# Mutating a nanobody against HypA

The target was the hydrogenase maturation factor HypA from Bacteroidales, possibly a single domain of it: MHEFSLALNIVDVVTEYAVKENALEVREVEIEVGELSGVVREALEFALKSAVKGTLLEKAECHIKIIKGEVRCNQCQFEFETNNFYTECPECHSYSFEIIKGKELRVASIVIE

The starting binder was a 125-residue nanobody: QVQLQESGGGLVQPGGSLRLSCAASGFTSSIKDVGWFRQAPGKEREFVAASTWGGGRTNYADSVKGRFTISTDNAKNTVYLQMNSLNSGDTAVYYCAADTALLADRSSLGDYNYWGQGTQVTVSS

In silico complex, binder last:
Amino acid sequence: MHEFSLALNIVDVVTEYAVKENALEVREVEIEVGELSGVVREALEFALKSAVKGTLLEKAECHIKIIKGEVRCNQCQFEFETNNFYTECPECHSYSFEIIKGKELRVASIVIE
Amino acid sequence: QVQLQESGGGLVQPGGSLRLSCAASGFTSSIKDVGWFRQAPGKEREFVAASTWGGGRTNYADSVKGRFTISTDNAKNTVYLQMNSLNSGDTAVYYCAADTALLADRSSLGDYNYWGQGTQVTVSS
Repeated sequence: MHEFSLALNIVDVVTEYAVKENALEVREVEIEVGELSGVVREALEFALKSAVKGTLLEKAECHIKIIKGEVRCNQCQFEFETNNFYTECPECHSYSFEIIKGKELRVASIVIE
Repeated sequence: QVQLQESGGGLVQPGGSLRLSCAASGFTSSIKDVGWFRQAPGKEREFVAASTWGGGRTNYADSVKGRFTISTDNAKNTVYLQMNSLNSGDTAVYYCAADTALLADRSSLGDYNYWGQGTQVTVSS
């Protein structure tokens, strides 16, 4: 499952950081997920509950923040928000776009003890 | 702002070795992850290698595992890519990338906010 592999990667990234900081445990993790990333938030939440067991994150509060999709029309350069790839430019009606925001898959913050 | 500049590209024979360097400048203390990507003519940019800034966990594309090594030297604000056993499939422009967040998927080029201009590597056939 794609979301489970991502959850395992998140645990590895956070654990590496926490070990370098000599942390006893991780209290909180904020994860940013882009709206245009193809990641299903609820699936990632489910995967994280399993992935944290037996790790420094086992008792951590894991929060997922969704980053709004933003695109730029390749035809007319108009920038707008969207939640999907299949959208029409409101200015020129083109379907050709460059993604500006919404592909994020990252750990934005970690609170340790 | 973080600025990245690659160097060390060139022409090399099959089976040869080359070391790429990427000098970071600007707000380098905020860098968390670094990586190398490459783009052959007419192809999409693809992941090569990534590392935690200052050493730690590394990631490699399957096509380069065992042949390429990413490393960092934080005293020099530099990322390296040691490339061994080069073949014609390695011919590409190589880009250094960095980000100030801890990336959950280091192979995703869409998450890196800072990029170099690239250095050409050509493996003669």

The nanobody's CDR2 loop met a target helix at Asp12, Glu16 and Lys20. Its CDR3 loop lay between that helix and the target stretch from Glu104 to Val107, forming backbone hydrogen bonds with a strand. Numbering runs sequentially along each chain rather than following an antibody scheme, and all mutations are in the binder.

Every structure and binding effect here was computed, and none was measured experimentally. Each design was built on the best design so far and compared with it.

## Asp111Arg

In CDR3, Asp111 rested against target Glu104 and Leu105 and hydrogen-bonded to the latter's backbone. With arginine there, predicted affinity fell sharply. No reliable pose emerged, perhaps because a long, positive side chain sits poorly near target Lys103 and Arg106.

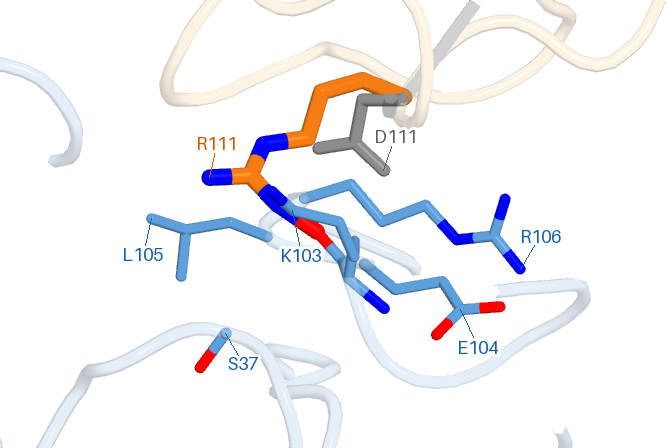
Asp111Arg near target Glu104, Leu105 and Arg106, with the old side chain gray, the new one orange and target residues blue. In every panel, a dashed line is a polar contact in that particular model; the text follows the consensus of the predictions, so the two can differ.

## Arg57Tyr

CDR2's Arg57 formed a salt bridge with target Asp12 and a backbone hydrogen bond to Glu16, packing against both. Tyrosine was predicted to be very damaging. The complex could not be placed confidently, plausibly because this acidic patch suits a positive charge.

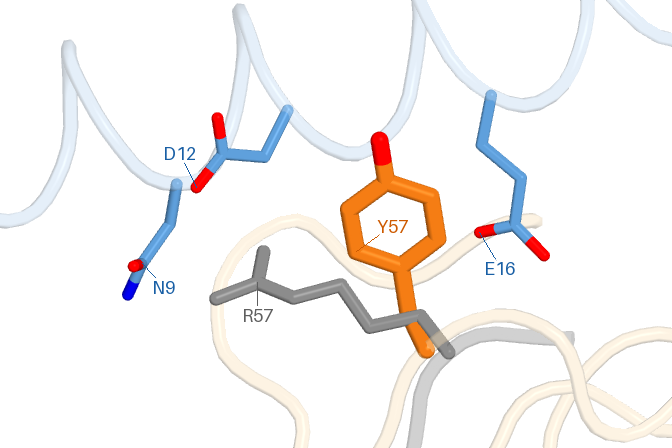
Arg57Tyr with target Asn9, Asp12 and Glu16.

## Leu102Trp

Leu102 in CDR3 touched target Val13 and Tyr17 and paired its backbone with Val107. Tryptophan improved predicted binding and was carried forward. It kept those contacts and added packing against target Val107, Ala108, Ser109 and Ile110. The broad indole ring probably spans the largely nonpolar surface between helix and strand better than leucine.

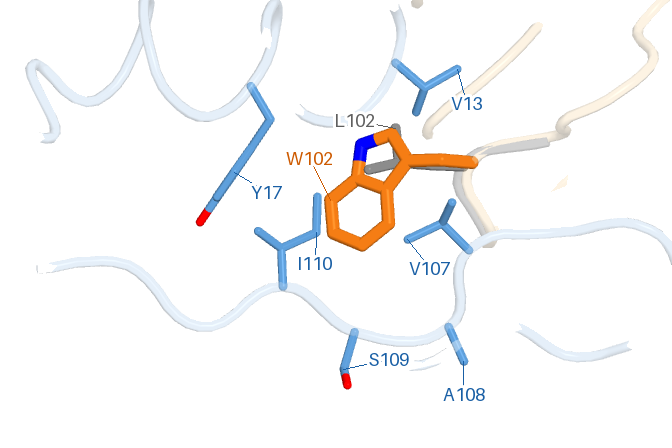
Leu102Trp among target Val13, Tyr17 and Val107 through Ile110.

## Gly56His

Gly56 in CDR2 only grazed target Glu16. Predicted affinity fell steeply with histidine. The ring reached target Lys20 and the binder's Arg106 gained a salt bridge to Glu16, but binder Thr52 lost its hold on Glu16 and Gly55 its hydrogen bond to Lys20. A side chain here seems to displace the loop.

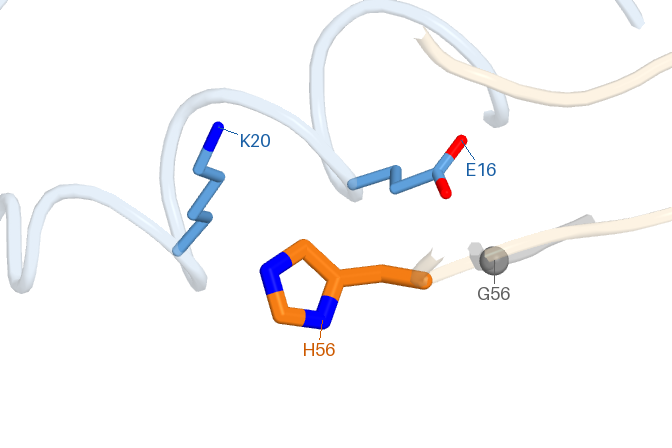
Gly56His beside target Glu16 and Lys20.

## Thr52Glu + Gly110Tyr

Thr52 in CDR2 packed against and hydrogen-bonded to target Glu16, while Gly110 in CDR3 had no lasting contact. Together, the mutations greatly reduced predicted binding. Tyr110 reached target Ile99 and Lys103, but Glu52 put a negative charge beside Glu16, and binder Gly55 and Arg57 lost their backbone hydrogen bonds. Repulsion is a likely cause, though neither mutation was tested alone.

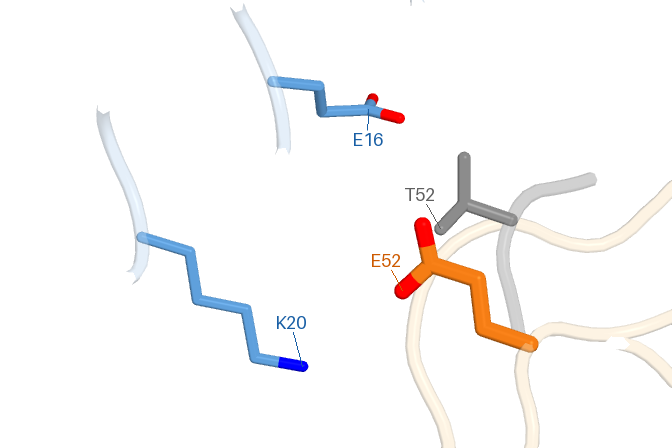
Thr52Glu near target Glu16 and Lys20.

## Arg57His

Arg57 now lay against target Asp12, Val13 and Glu16, with a salt bridge and backbone hydrogen bond to Glu16. Histidine was predicted to be severely damaging and gave no dependable pose. Like tyrosine, it is a rigid, mostly neutral ring, so arginine's reach and charge may both matter.

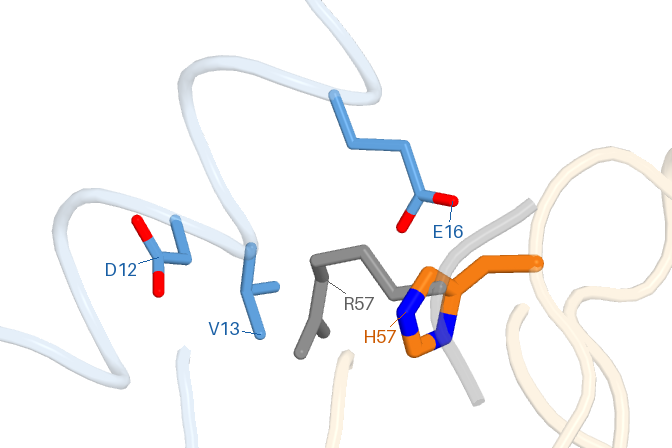
Arg57His with target Asp12, Val13 and Glu16.

## Asp99Trp + Asp105Glu

In CDR3, Asp99 made a salt bridge with target Arg106, and Asp105 brushed target Leu105. Predicted affinity fell a long way, and the binding mode became uncertain. Trading a salt bridge for a bulky ring could be responsible, but the mutations' effects cannot be separated.

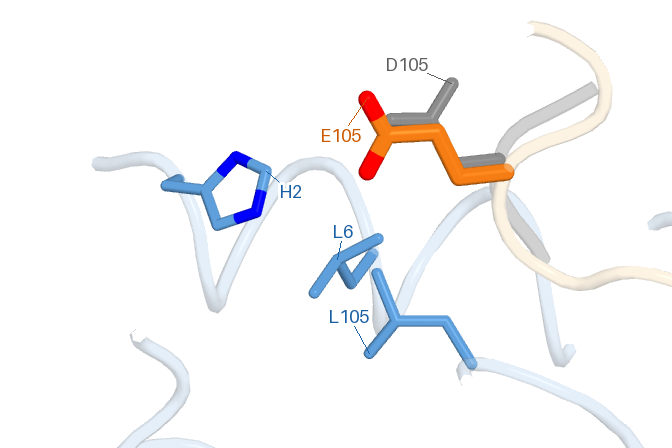
Asp105Glu near target His2, Leu6 and Leu105.

## Gly54Ala

Gly54 in CDR2 made only glancing contact with target Lys20. Adding a methyl group strongly reduced predicted binding. Alanine touched Lys20 just as lightly, so the contacts offer no explanation. The loop may need backbone angles that favor glycine.

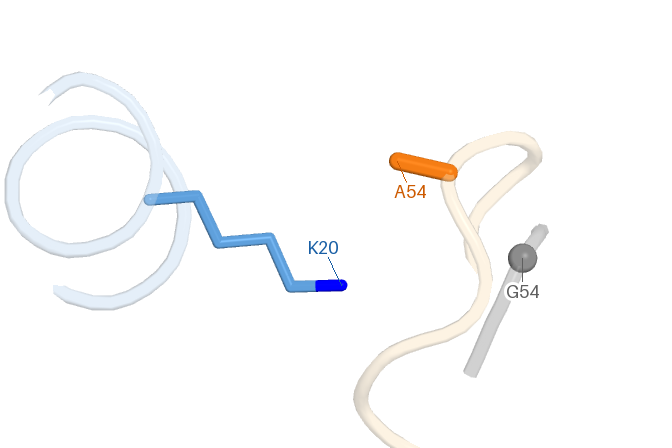
Gly54Ala beside target Lys20.

## Gly55Val

The backbone of neighboring Gly55 hydrogen-bonded to target Lys20. Valine was predicted to be damaging. That bond disappeared, as did binder Thr52's packing on Glu16, suggesting a shift in the loop.

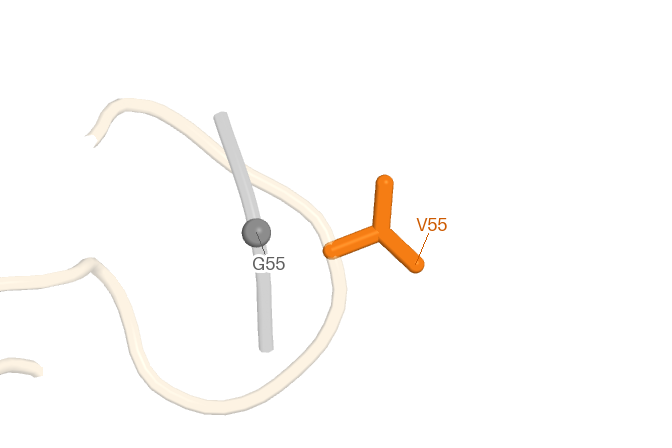
Gly55Val, with no target residue near enough to draw.

## Gly55Thr

Threonine offered a polar replacement for the same glycine, Lys20's hydrogen-bond partner. Predicted affinity fell. Thr55 made no persistent contact, and packing was lost between binder Thr52 and Glu16 and between binder Arg57 and Asp12. A hydroxyl apparently could not make up for glycine's flexibility.

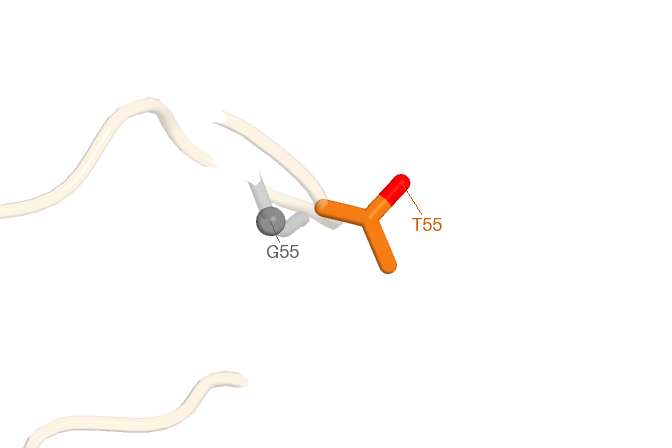
Gly55Thr, shown without target residues because none lies close enough.

## Gly56Arg

This mutation put a positive charge at Gly56, which scarcely met target Glu16. It was predicted to be highly damaging, and no trustworthy pose was found. With histidine also disfavored, loop shape probably matters more here than a possible charge pair.

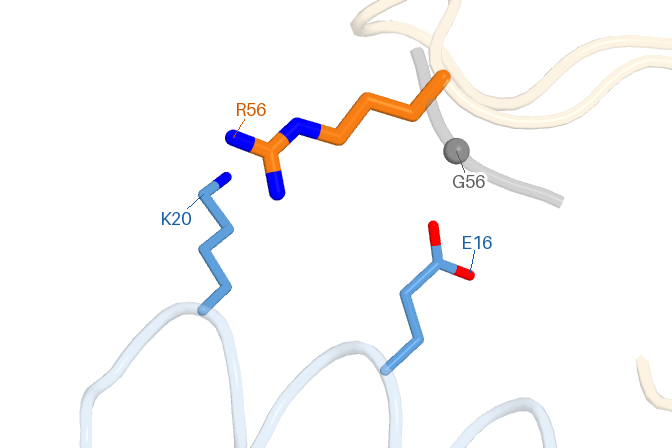
Gly56Arg near target Glu16 and Lys20.

## Ala104Leu + Asp111Asn

CDR3's Ala104 packed on target Leu105 and made backbone hydrogen bonds to it and to Asn9. Asp111 touched target Glu104, hydrogen-bonded to Leu105 and Arg106, and formed a salt bridge with Arg106. The pair was predicted to be advantageous, and both mutations were kept.

Leu104 retained the backbone bonds and nestled among target Leu6, Asn9, Ile10, Val13, Leu105, Arg106 and Val107. Asn111 only skimmed the target, and binder Thr52 and Arg57 lost some packing. Filling a hydrophobic pocket likely outweighed those losses, although no design isolated the leucine's contribution.

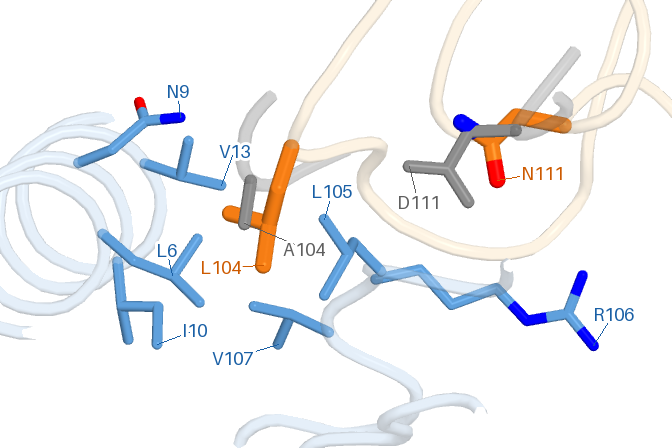
Ala104Leu + Asp111Asn with target Leu6, Asn9, Ile10, Val13 and Leu105 through Val107.

## Asp99Phe + Leu104Ile

By now Asp99 hardly touched target Arg106, while Leu104 occupied the pocket between helix and strand. Predicted binding was reduced. Phe99 packed on Arg106 as binder Ala101 lost that contact, and Thr52 regained its packing on Glu16. Ile104 lost packing on Asn9 and Val13 and the backbone bond with Leu105. Isoleucine's branch near the backbone may fit poorly, but Phe99 could also contribute.

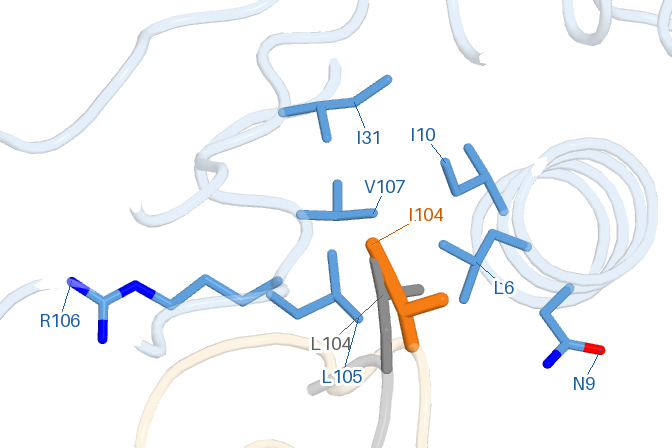
Leu104Ile among target Leu6, Asn9, Ile10, Ile31 and Leu105 through Val107.

## Ala101Phe

Ala101 in CDR3 rested on target Arg106. Predicted affinity rose with phenylalanine, making this the best design so far. The ring covered both Arg106 and Ala108, and binder Thr52 packed on Glu16 again. An aromatic face probably suits the arginine's long side chain and the small nonpolar residue beside it.

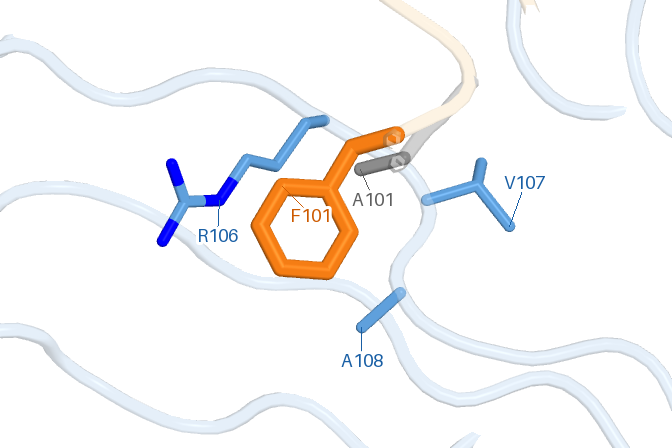
Ala101Phe against target Arg106, Val107 and Ala108.

## Gly55Trp

Gly55 still held target Lys20 through its backbone. Tryptophan reduced predicted binding. As with valine and threonine, the hydrogen bond and binder Thr52's packing on Glu16 were lost, pointing to a preference for glycine itself.

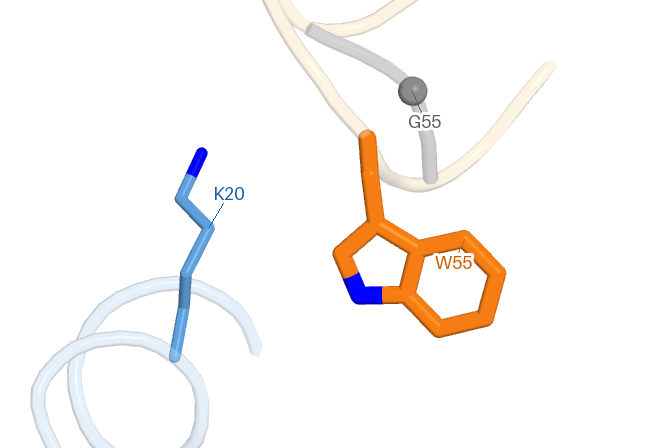
Gly55Trp beside target Lys20.

## Trp102Leu + Leu104Glu

Trp102 stretched from target Val13 and Tyr17 to Ile110, and Leu104 filled the pocket by Leu6 and Ile10. Changing both was predicted to be very damaging, leaving no credible pose. Leucine at 102 had supported a pose in the starting design, so burying glutamate's charge is the likelier culprit, though it was not tested separately.

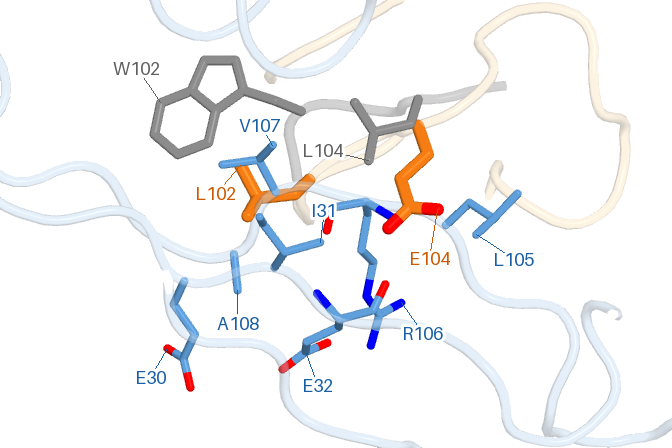
Trp102Leu + Leu104Glu laid onto the earlier design's pose, with target Glu30 through Glu32 and Leu105 through Ala108.

## Trp102Tyr

Here a smaller aromatic replaced Trp102, which touched the target helix and the strand from Val107 to Ile110. Predicted affinity fell. Tyrosine kept Val13, Tyr17, Ile110 and the backbone bond but, like leucine, did not pack on Val107, Ala108 or Ser109. Covering that strand seems to take tryptophan's width.

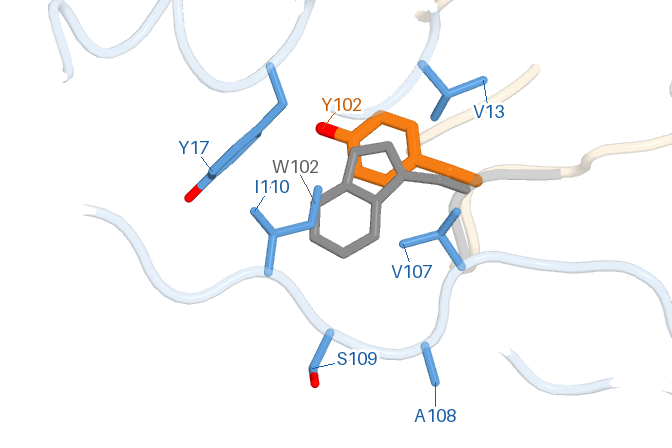
Trp102Tyr among target Val13, Tyr17 and Val107 through Ile110.

## Phe101Arg

Phe101 lay across target Arg106 and Ala108. Arginine was predicted to be damaging. It touched the same residues, and binder Asn111 gained a hydrogen bond to the Leu105 backbone, but its positive charge sat beside target Arg106. Repulsion probably outweighed the gain.

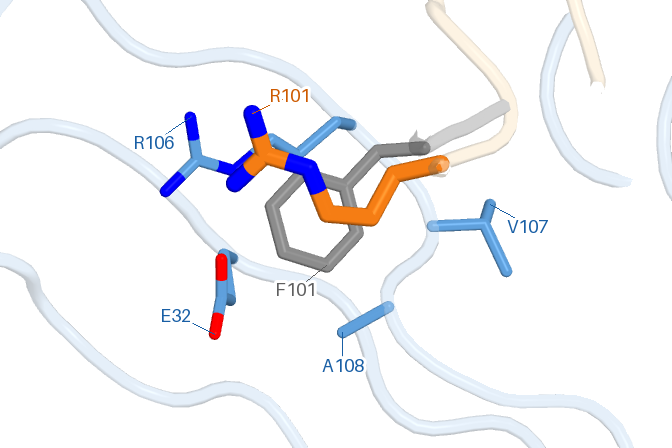
Phe101Arg near target Glu32, Arg106, Val107 and Ala108.

## Leu103Tyr

Leu103 in CDR3 lightly touched target Val13, Leu105 and Arg106. Tyrosine greatly reduced predicted binding. It packed against and hydrogen-bonded to Arg106, but binder Trp102 lost Ala108 and Leu104 lost Arg106 and Val107. The new contact apparently pulled its neighbors off the strand.

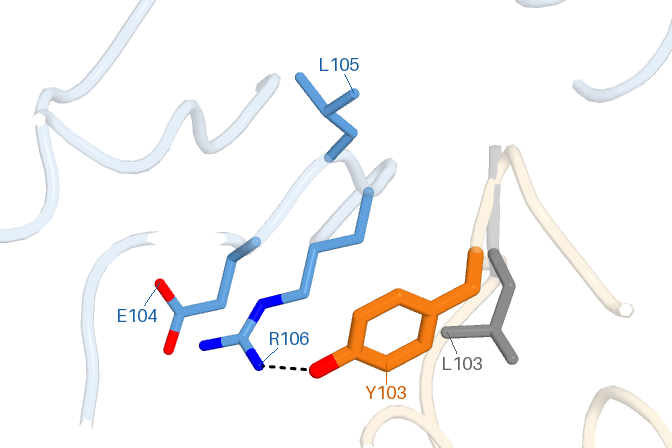
Leu103Tyr with target Glu104, Leu105 and Arg106.

## Ala101Phe + Leu102Trp + Ala104Leu + Asp111Asn

The best design overall carried these four mutations. Its predicted binding was greatly improved over the start, and its interface was modelled with confidence.

Final sequence: QVQLQESGGGLVQPGGSLRLSCAASGFTSSIKDVGWFRQAPGKEREFVAASTWGGGRTNYADSVKGRFTISTDNAKNTVYLQMNSLNSGDTAVYYCAADTFWLLDRSSLGNYNYWGQGTQVTVSS

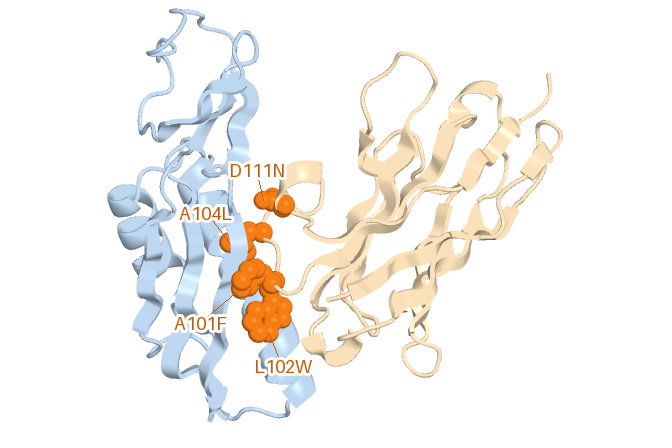
The whole final complex, with the target pale blue, the binder pale orange and side chains that differ from the start as orange spheres.

## What this target wants from a binder

The predictions favor hydrophobic CDR3 side chains between the target's helix and strand, anchored by backbone hydrogen bonds to target Leu105 and Val107. Binder position 102 prefers tryptophan, wide enough to join Val13 and Tyr17 to the strand. Position 101 suits a neutral aromatic over Arg106 and Ala108. Leucine appears to fit best at 104, in the pocket by Leu6 and Ile10, although that evidence comes from paired mutations.

In CDR2, the predictions favor a small hydrogen-bonding threonine at 52 and a long, positive arginine at 57, both facing target Glu16. Glycines at 54 to 56 likely preserve the shape that lets the backbone meet Lys20.

They disfavor side chains at those glycines, rings at 57, arginine at 101 or 111, tyrosine at 103, and probably glutamate at 52 or 104. A new contact tended not to pay when it unseated the ones around it.